The target is a DUF7768 domain-containing protein from Eubacteriales.

Target sequence: MKKVYICAPLSGDVQDNLEKAKRYSEYALRCGAAPVTPHFYALCLDDSIPEEREMGMAAGLSLLWFCDEVWMFGDQTTDGMRAEIKLAHNLNIKVRIIKEHEIKKVIGDVSA

Starting minibinder: SRIREKALALLKENGAETFEERFAFFFDNFAELFPLARSSSPEARELGEAFIMIGRMLREYRLSQQQ

Predicted complex (target, then binder):
Amino acid sequence: MKKVYICAPLSGDVQDNLEKAKRYSEYALRCGAAPVTPHFYALCLDDSIPEEREMGMAAGLSLLWFCDEVWMFGDQTTDGMRAEIKLAHNLNIKVRIIKEHEIKKVIGDVSA
Amino acid sequence: SRIREKALALLKENGAETFEERFAFFFDNFAELFPLARSSSPEARELGEAFIMIGRMLREYRLSQQQ
Repeated sequence: MKKVYICAPLSGDVQDNLEKAKRYSEYALRCGAAPVTPHFYALCLDDSIPEEREMGMAAGLSLLWFCDEVWMFGDQTTDGMRAEIKLAHNLNIKVRIIKEHEIKKVIGDVSA
Repeated sequence: SRIREKALALLKENGAETFEERFAFFFDNFAELFPLARSSSPEARELGEAFIMIGRMLREYRLSQQQ
């Protein structure tokens, strides 16, 4: 089972970004991959507290070593995402960009 | 390469010789040493880069065993 690191925004609108991270994780699961989604640490840690944000980032990045690929989602690249991508390159981990139309083919449309 | 030699020196200084010892060193010290690669101090940044190279060397070894 391919292990994939979910690389997507969290900071900013944290609630909206968590909902998107759930959708990206579902996409990976439906593709037969095992997602590592560090965004969910914000369910037990407060991302607005710098020490807790660093704790979550360190945990996620340590698990990146075990991943086969990094899957990038969303239209923007945050500083946290840049750190993840830089580490992936340094570890020779493949980085893929997953576009919205690819997600829709697997999950289908979800009405608001 | 220079950074690979520094990675080996860091492992030697910490008594990490076997794969298992190097693996443990990398993960036991990740939270403390990984952030140094983004430090403004050139000395700290070099230490962090050597530390990350250890992670890369561990993956190279593991992948070489998957023939």

All structures and binding effects described here come from computation rather than measurement.

## Candidate 1: F26->K

Introduced into the starting design, which is the first baseline, F26->K produces a large predicted loss in binding. The binder's F26, on helix 2, lies against W65 of the target. With lysine there, the binder cannot be placed reliably, probably because a flexible, charged chain is a poor substitute for a ring beside a tryptophan. The baseline stands.

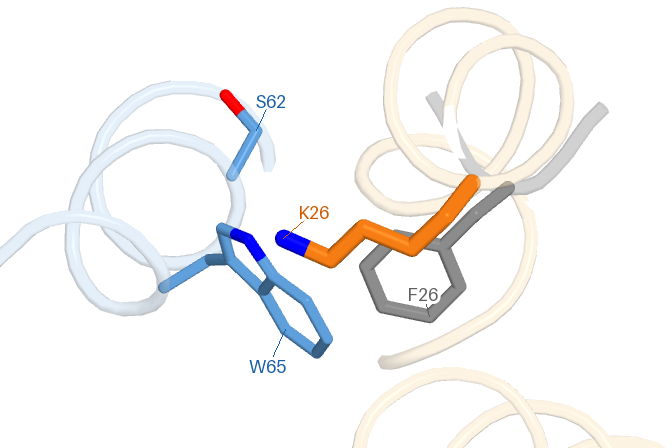
F26->K beside target S62 and W65, with the old side chain in gray, the new one in orange and target residues in blue. Each close-up shows one of several predicted models, with close polar atoms joined by dashes; the text follows the consensus of the predictions, so the two can differ.

## Candidate 2: G55->I

When G55->I is applied, binding is predicted to weaken. G55, on the binder's helix 3, forms a backbone hydrogen bond with target W65. Having no side chain, glycine lets a partner come close to the main chain, and a branched isoleucine may obstruct that approach. No dependable complex emerges, and glycine stays.

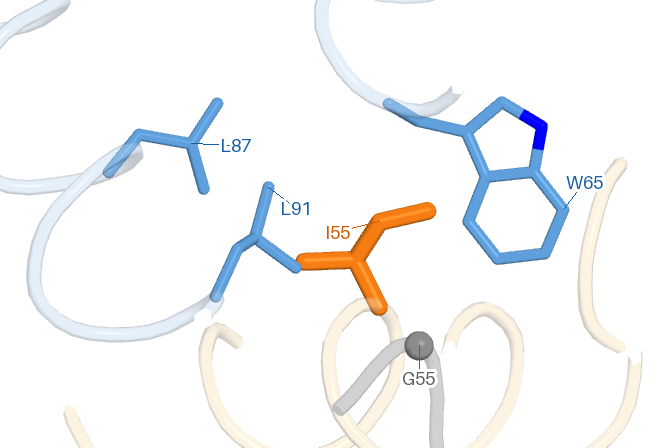
G55->I with target W65, L87 and L91.

## Candidate 3: F26->M + F30->L

The computed outcome of F26->M + F30->L for engagement of the target is a loss. In the baseline, F26 meets target W65, while F30 rests on target L61 and S62. Both replacements are hydrophobic, yet the binding mode becomes uncertain, which suggests that ring shape matters at one or both positions. Their effects cannot be separated here, and neither is kept.

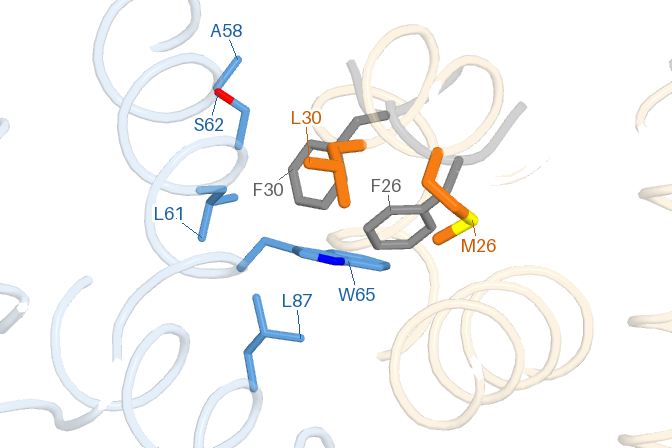
F26->M + F30->L with target A58, L61, S62, W65 and L87.

## Candidate 4: F23->R

For F23->R, the model expects binding to fall. The binder's F23 covers the target's neighboring aromatics W65 and F66. Arginine would bring a strongly hydrated charge to this nonpolar patch, a plausible reason why the candidate has no well-defined position on the target. F23 is retained.

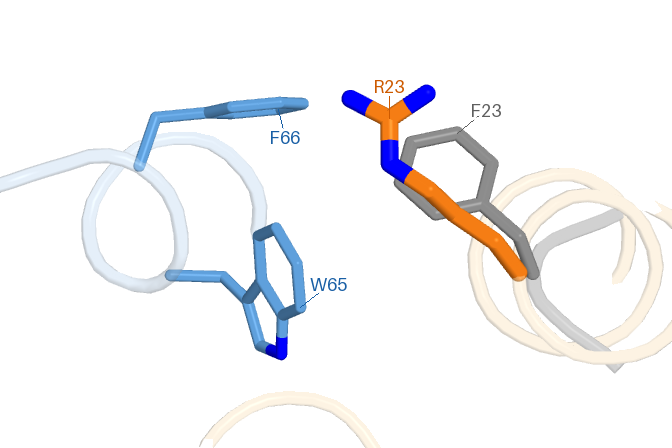
F23->R beside target W65 and F66.

## Candidate 5: F27->L

Introduced into the baseline, F27->L produces a predicted loss in binding. F27 sits one turn along the binder's helix from F23 and shares its target partners, W65 and F66. The leucine variant gives no trustworthy structure, but the result suggests that a smaller aliphatic group cannot replace the broad face of a ring here. The mutation is dropped.

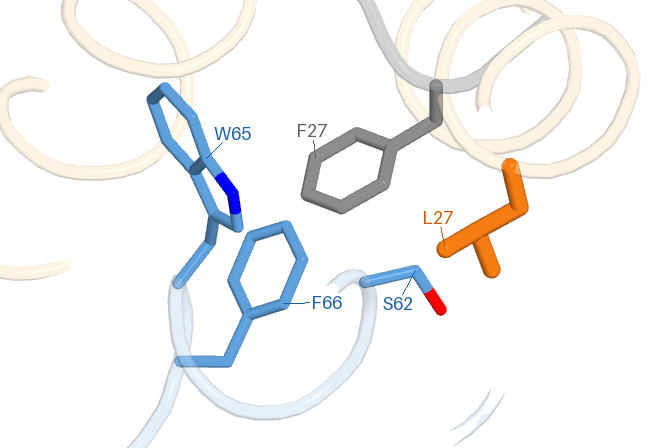
F27->L with target S62, W65 and F66.

## Candidate 6: G55->Y

When G55->Y is applied, modelled binding weakens sharply, and the complex is no longer placed with confidence. Tyrosine adds a large ring just where the binder's backbone hydrogen-bonds to target W65. The penalty exceeds that of isoleucine, consistent with a site that has little room for a side chain. The baseline keeps G55.

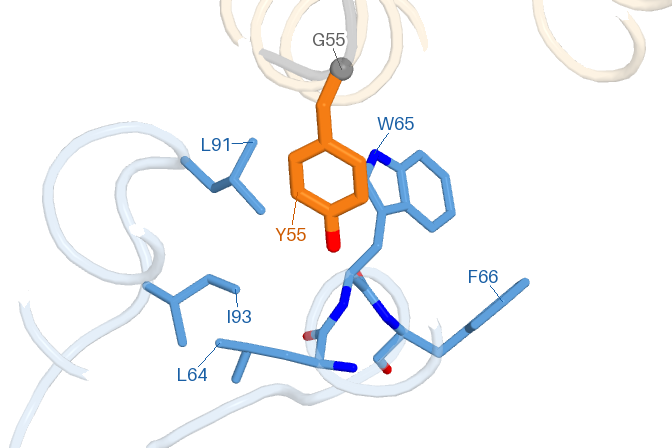
G55->Y, laid onto the baseline's pose, with target L64, W65, F66, L91 and I93.

## Candidate 7: R59->D

The predicted outcome of R59->D is a large loss of engagement. The binder's R59, on helix 3, hydrogen-bonds to the target backbone at W65 and L91 and lies against W65 and I93. Aspartate is much shorter and, when charged, cannot donate hydrogen bonds to backbone carbonyls, so it probably fills neither role. No reliable bound arrangement is found, and arginine remains.

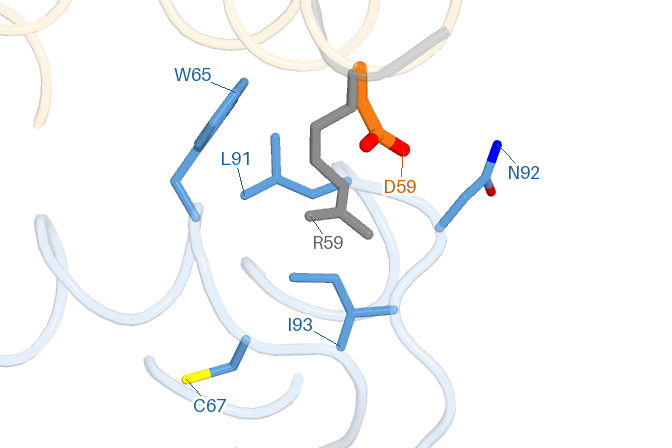
R59->D, laid onto the baseline's pose, with target W65, C67, L91, N92 and I93.

## Candidate 8: F34->M + R62->Y

For F34->M + R62->Y, the model expects binding to rise. On binder helix 2, F34 touches target L61 and L87, whereas M34 keeps only L87. On helix 3, the binder's R62 and its replacement Y62 both lie against target W65.

A ring may complement that tryptophan better than arginine does, or flexible methionine may settle more easily against the target. The contacts do not show which mutation is responsible. Both pass into the new baseline.

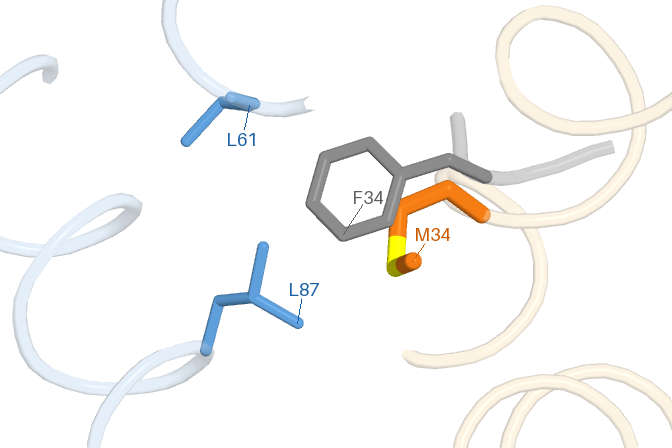
F34->M with target L61 and L87.

## Candidate 9: F30->W

Introduced into this baseline, F30->W produces a large computed loss in binding. The binder's F30 fits against L61 and S62 on a target helix, and with tryptophan the docking becomes uncertain. Aromatic character is preserved, so the likely difficulty is the size or shape of the double ring. The mutation is set aside.

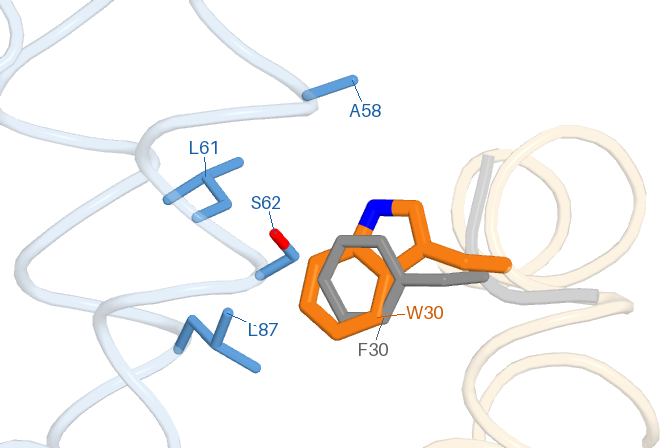
F30->W with target A58, L61, S62 and L87.

## Candidate 10: F26->Y

When F26->Y is applied, binding is expected to strengthen greatly. Tyrosine preserves the ring contact with target W65 and adds a hydroxyl, although no hydrogen bond from that group to the target appears. The visible gain lies farther along helix 2, where the binder's R38 now forms a salt bridge with target E54.

A small shift in how the helix sits could connect the two events, but this is an inference. Y26 joins the baseline.

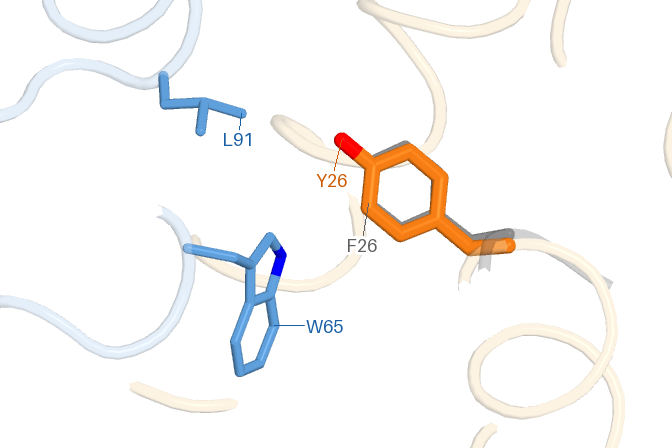
F26->Y beside target W65 and L91.

## Candidate 11: F30->T

The modelled outcome of F30->T for engagement of the target is a loss. Threonine still reaches target S62 but gives up the contact that phenylalanine makes with L61. The binder's M34 picks up target L61, while the salt bridge from binder R38 to target E54 disappears. A small polar residue seems to leave this surface underfilled, with effects beyond its own site. F30 stays.

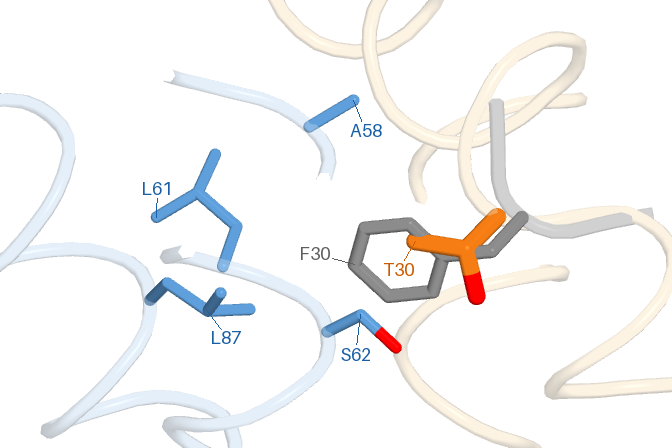
F30->T with target A58, L61, S62 and L87.

## Candidate 12: A31->S + R56->E

For A31->S + R56->E, the model expects binding to fall steeply. Before and after, binder position 31 only grazes target A58, and position 56 only skims target N90, L91 and N92. Elsewhere, the binder's R59 loses the packing against target L91 that it has in this baseline.

These modest differences do not explain so large an effect. Glutamate may be unfavorable near the target's backbone carbonyls, and serine supports a helix less well than alanine, but neither mutation is tested alone. Both are discarded.

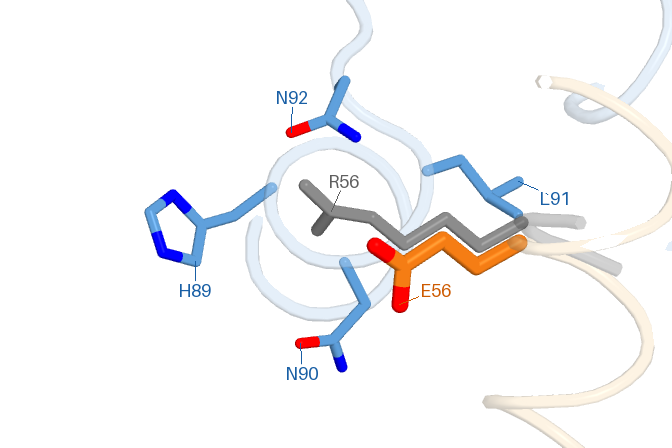
R56->E with target H89, N90, L91 and N92.

## Candidate 13: M34->L + G55->F

Introduced into the baseline, M34->L + G55->F produces a large predicted loss in binding. The pair alters both the binder's M34, which touches target L87, and the glycine that hydrogen-bonds to target W65, leaving no credible complex. Crowding at binder position 55 would agree with the isoleucine and tyrosine results, though a contribution from L34 cannot be excluded. The baseline is unchanged.

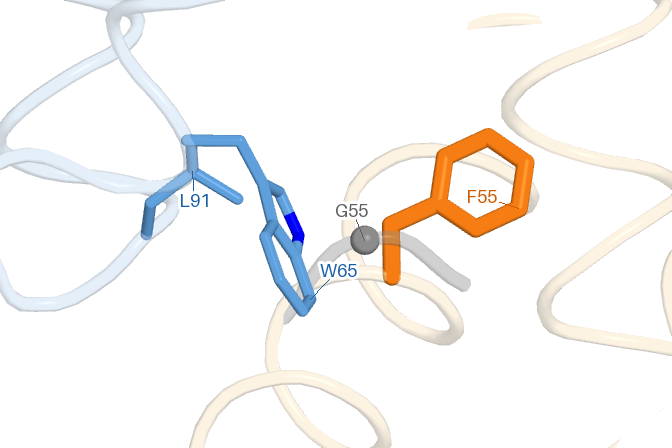
G55->F beside target W65 and L91.

## Candidate 14: Y62->W

When Y62->W is applied, binding is predicted to strengthen. The binder's W62 lies against target W65, as the tyrosine does, and its larger ring system may cover that residue more fully. The gain comes even though binder R59 ceases to pack against target L91, so losing that contact is unlikely by itself to account for candidate 12. W62 is carried forward.

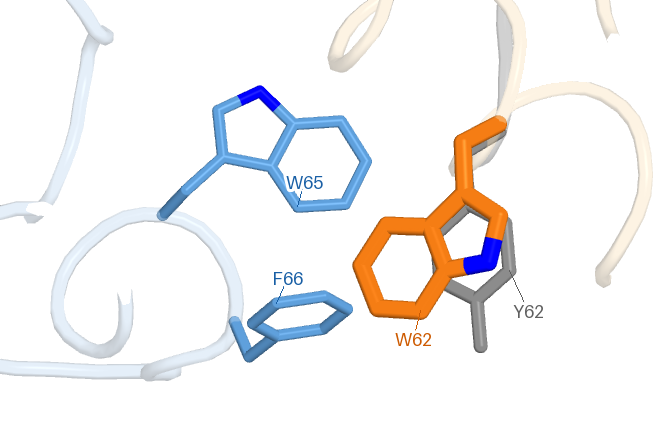
Y62->W beside target W65 and F66.

## Candidate 15: Y26->F + F27->R

The computed outcome of Y26->F + F27->R is a large loss of engagement. The first mutation undoes the favorable tyrosine substitution next to target W65. The second puts a charge in place of a ring that, in this baseline, touches target S62, W65 and F66. Both plausibly contribute, but the resulting structure is too uncertain to interpret, and neither is adopted.

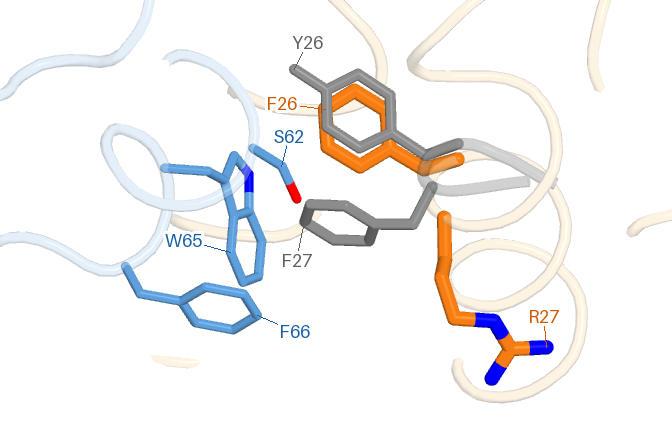
Y26->F + F27->R with target S62, W65 and F66.

## Candidate 16: R38->L + R56->G

For R38->L + R56->G, the model expects binding to fall markedly. In the current baseline, R38 pairs with target E54, and R56 hydrogen-bonds to the backbone of target N90. Both interactions vanish: L38 merely brushes target A83 and K86, and G56 hardly reaches target L91.

The binder's A37 gains a backbone hydrogen bond with target K86, while its F30 loses contact with target A58. The new bond apparently cannot offset the losses, and glycine may also loosen helix 3. Each mutation's share is unknown, and both arginines stay.

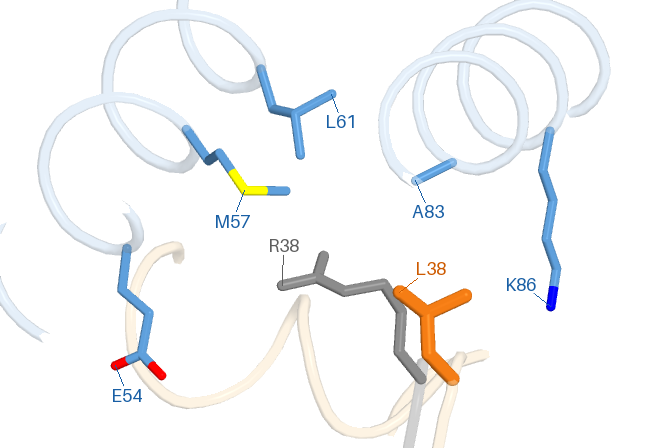
R38->L with target E54, M57, L61, A83 and K86.

## Candidate 17: F30->L

Introduced into the baseline, F30->L produces a large predicted loss in binding. The binder's F30 spans target A58, L61 and S62, and with leucine no convincing bound structure remains. Together with the tryptophan and threonine results, this points to a preference for the flat shape and particular size of a phenyl ring, beyond hydrophobicity alone. Phenylalanine is retained.

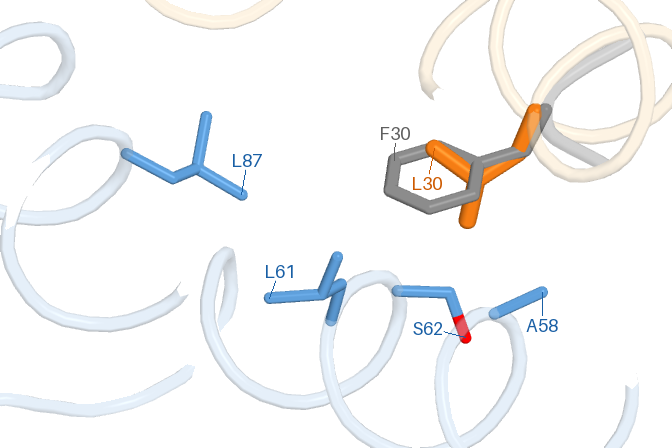
F30->L, laid onto the baseline's pose, with target A58, L61, S62 and L87.

## The resulting design

Candidate 14 is the best of the series. It differs from the start by F26->Y + F34->M + R62->W, has a confidently modelled interface, and ranks far above the start in predicted binding.

Final sequence: SRIREKALALLKENGAETFEERFAFYFDNFAELMPLARSSSPEARELGEAFIMIGRMLREYWLSQQQ

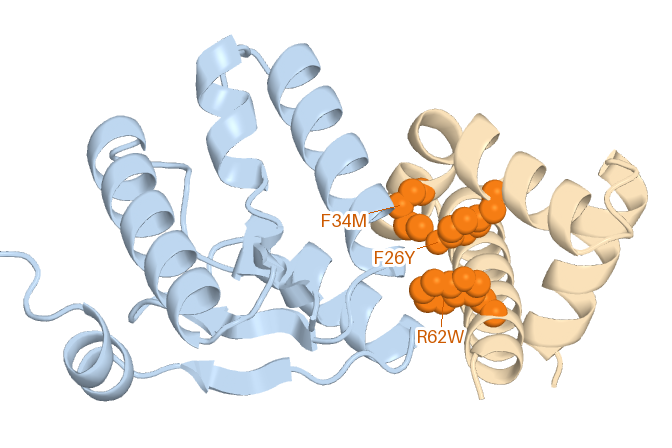
The whole final complex, with the target in pale blue, the binder in pale orange and the side chains that differ from the start as orange spheres.

## What the target favors

The predictions favor a binder that surrounds target W65 from two helices. Helix 2 supplies aromatic rings at positions 23, 26 and 27, with tyrosine preferred at 26 and the other two also covering target F66. Helix 3 supplies L58, which is never varied, a large ring at 62, where tryptophan outranks tyrosine, and glycine at 55 for a close backbone approach.

Beside this cluster, target A58, L61 and S62 are best matched by phenylalanine at binder position 30. The binder's nonpolar M34 and I52 cover target L87, although their individual importance is untested.

Binder arginines provide the polar anchors. R59 bonds to the target backbone at W65, C67 and L91, R56 bonds to that of N90, and R38 pairs with target E54. Of these, only R59 is tested on its own.

The predictions argue against bulk at binder position 55, charged residues in the aromatic cluster, leucine at 27, and tryptophan, threonine or leucine at 30. They also disfavor designs that trade the anchoring arginines for acidic or nonpolar residues.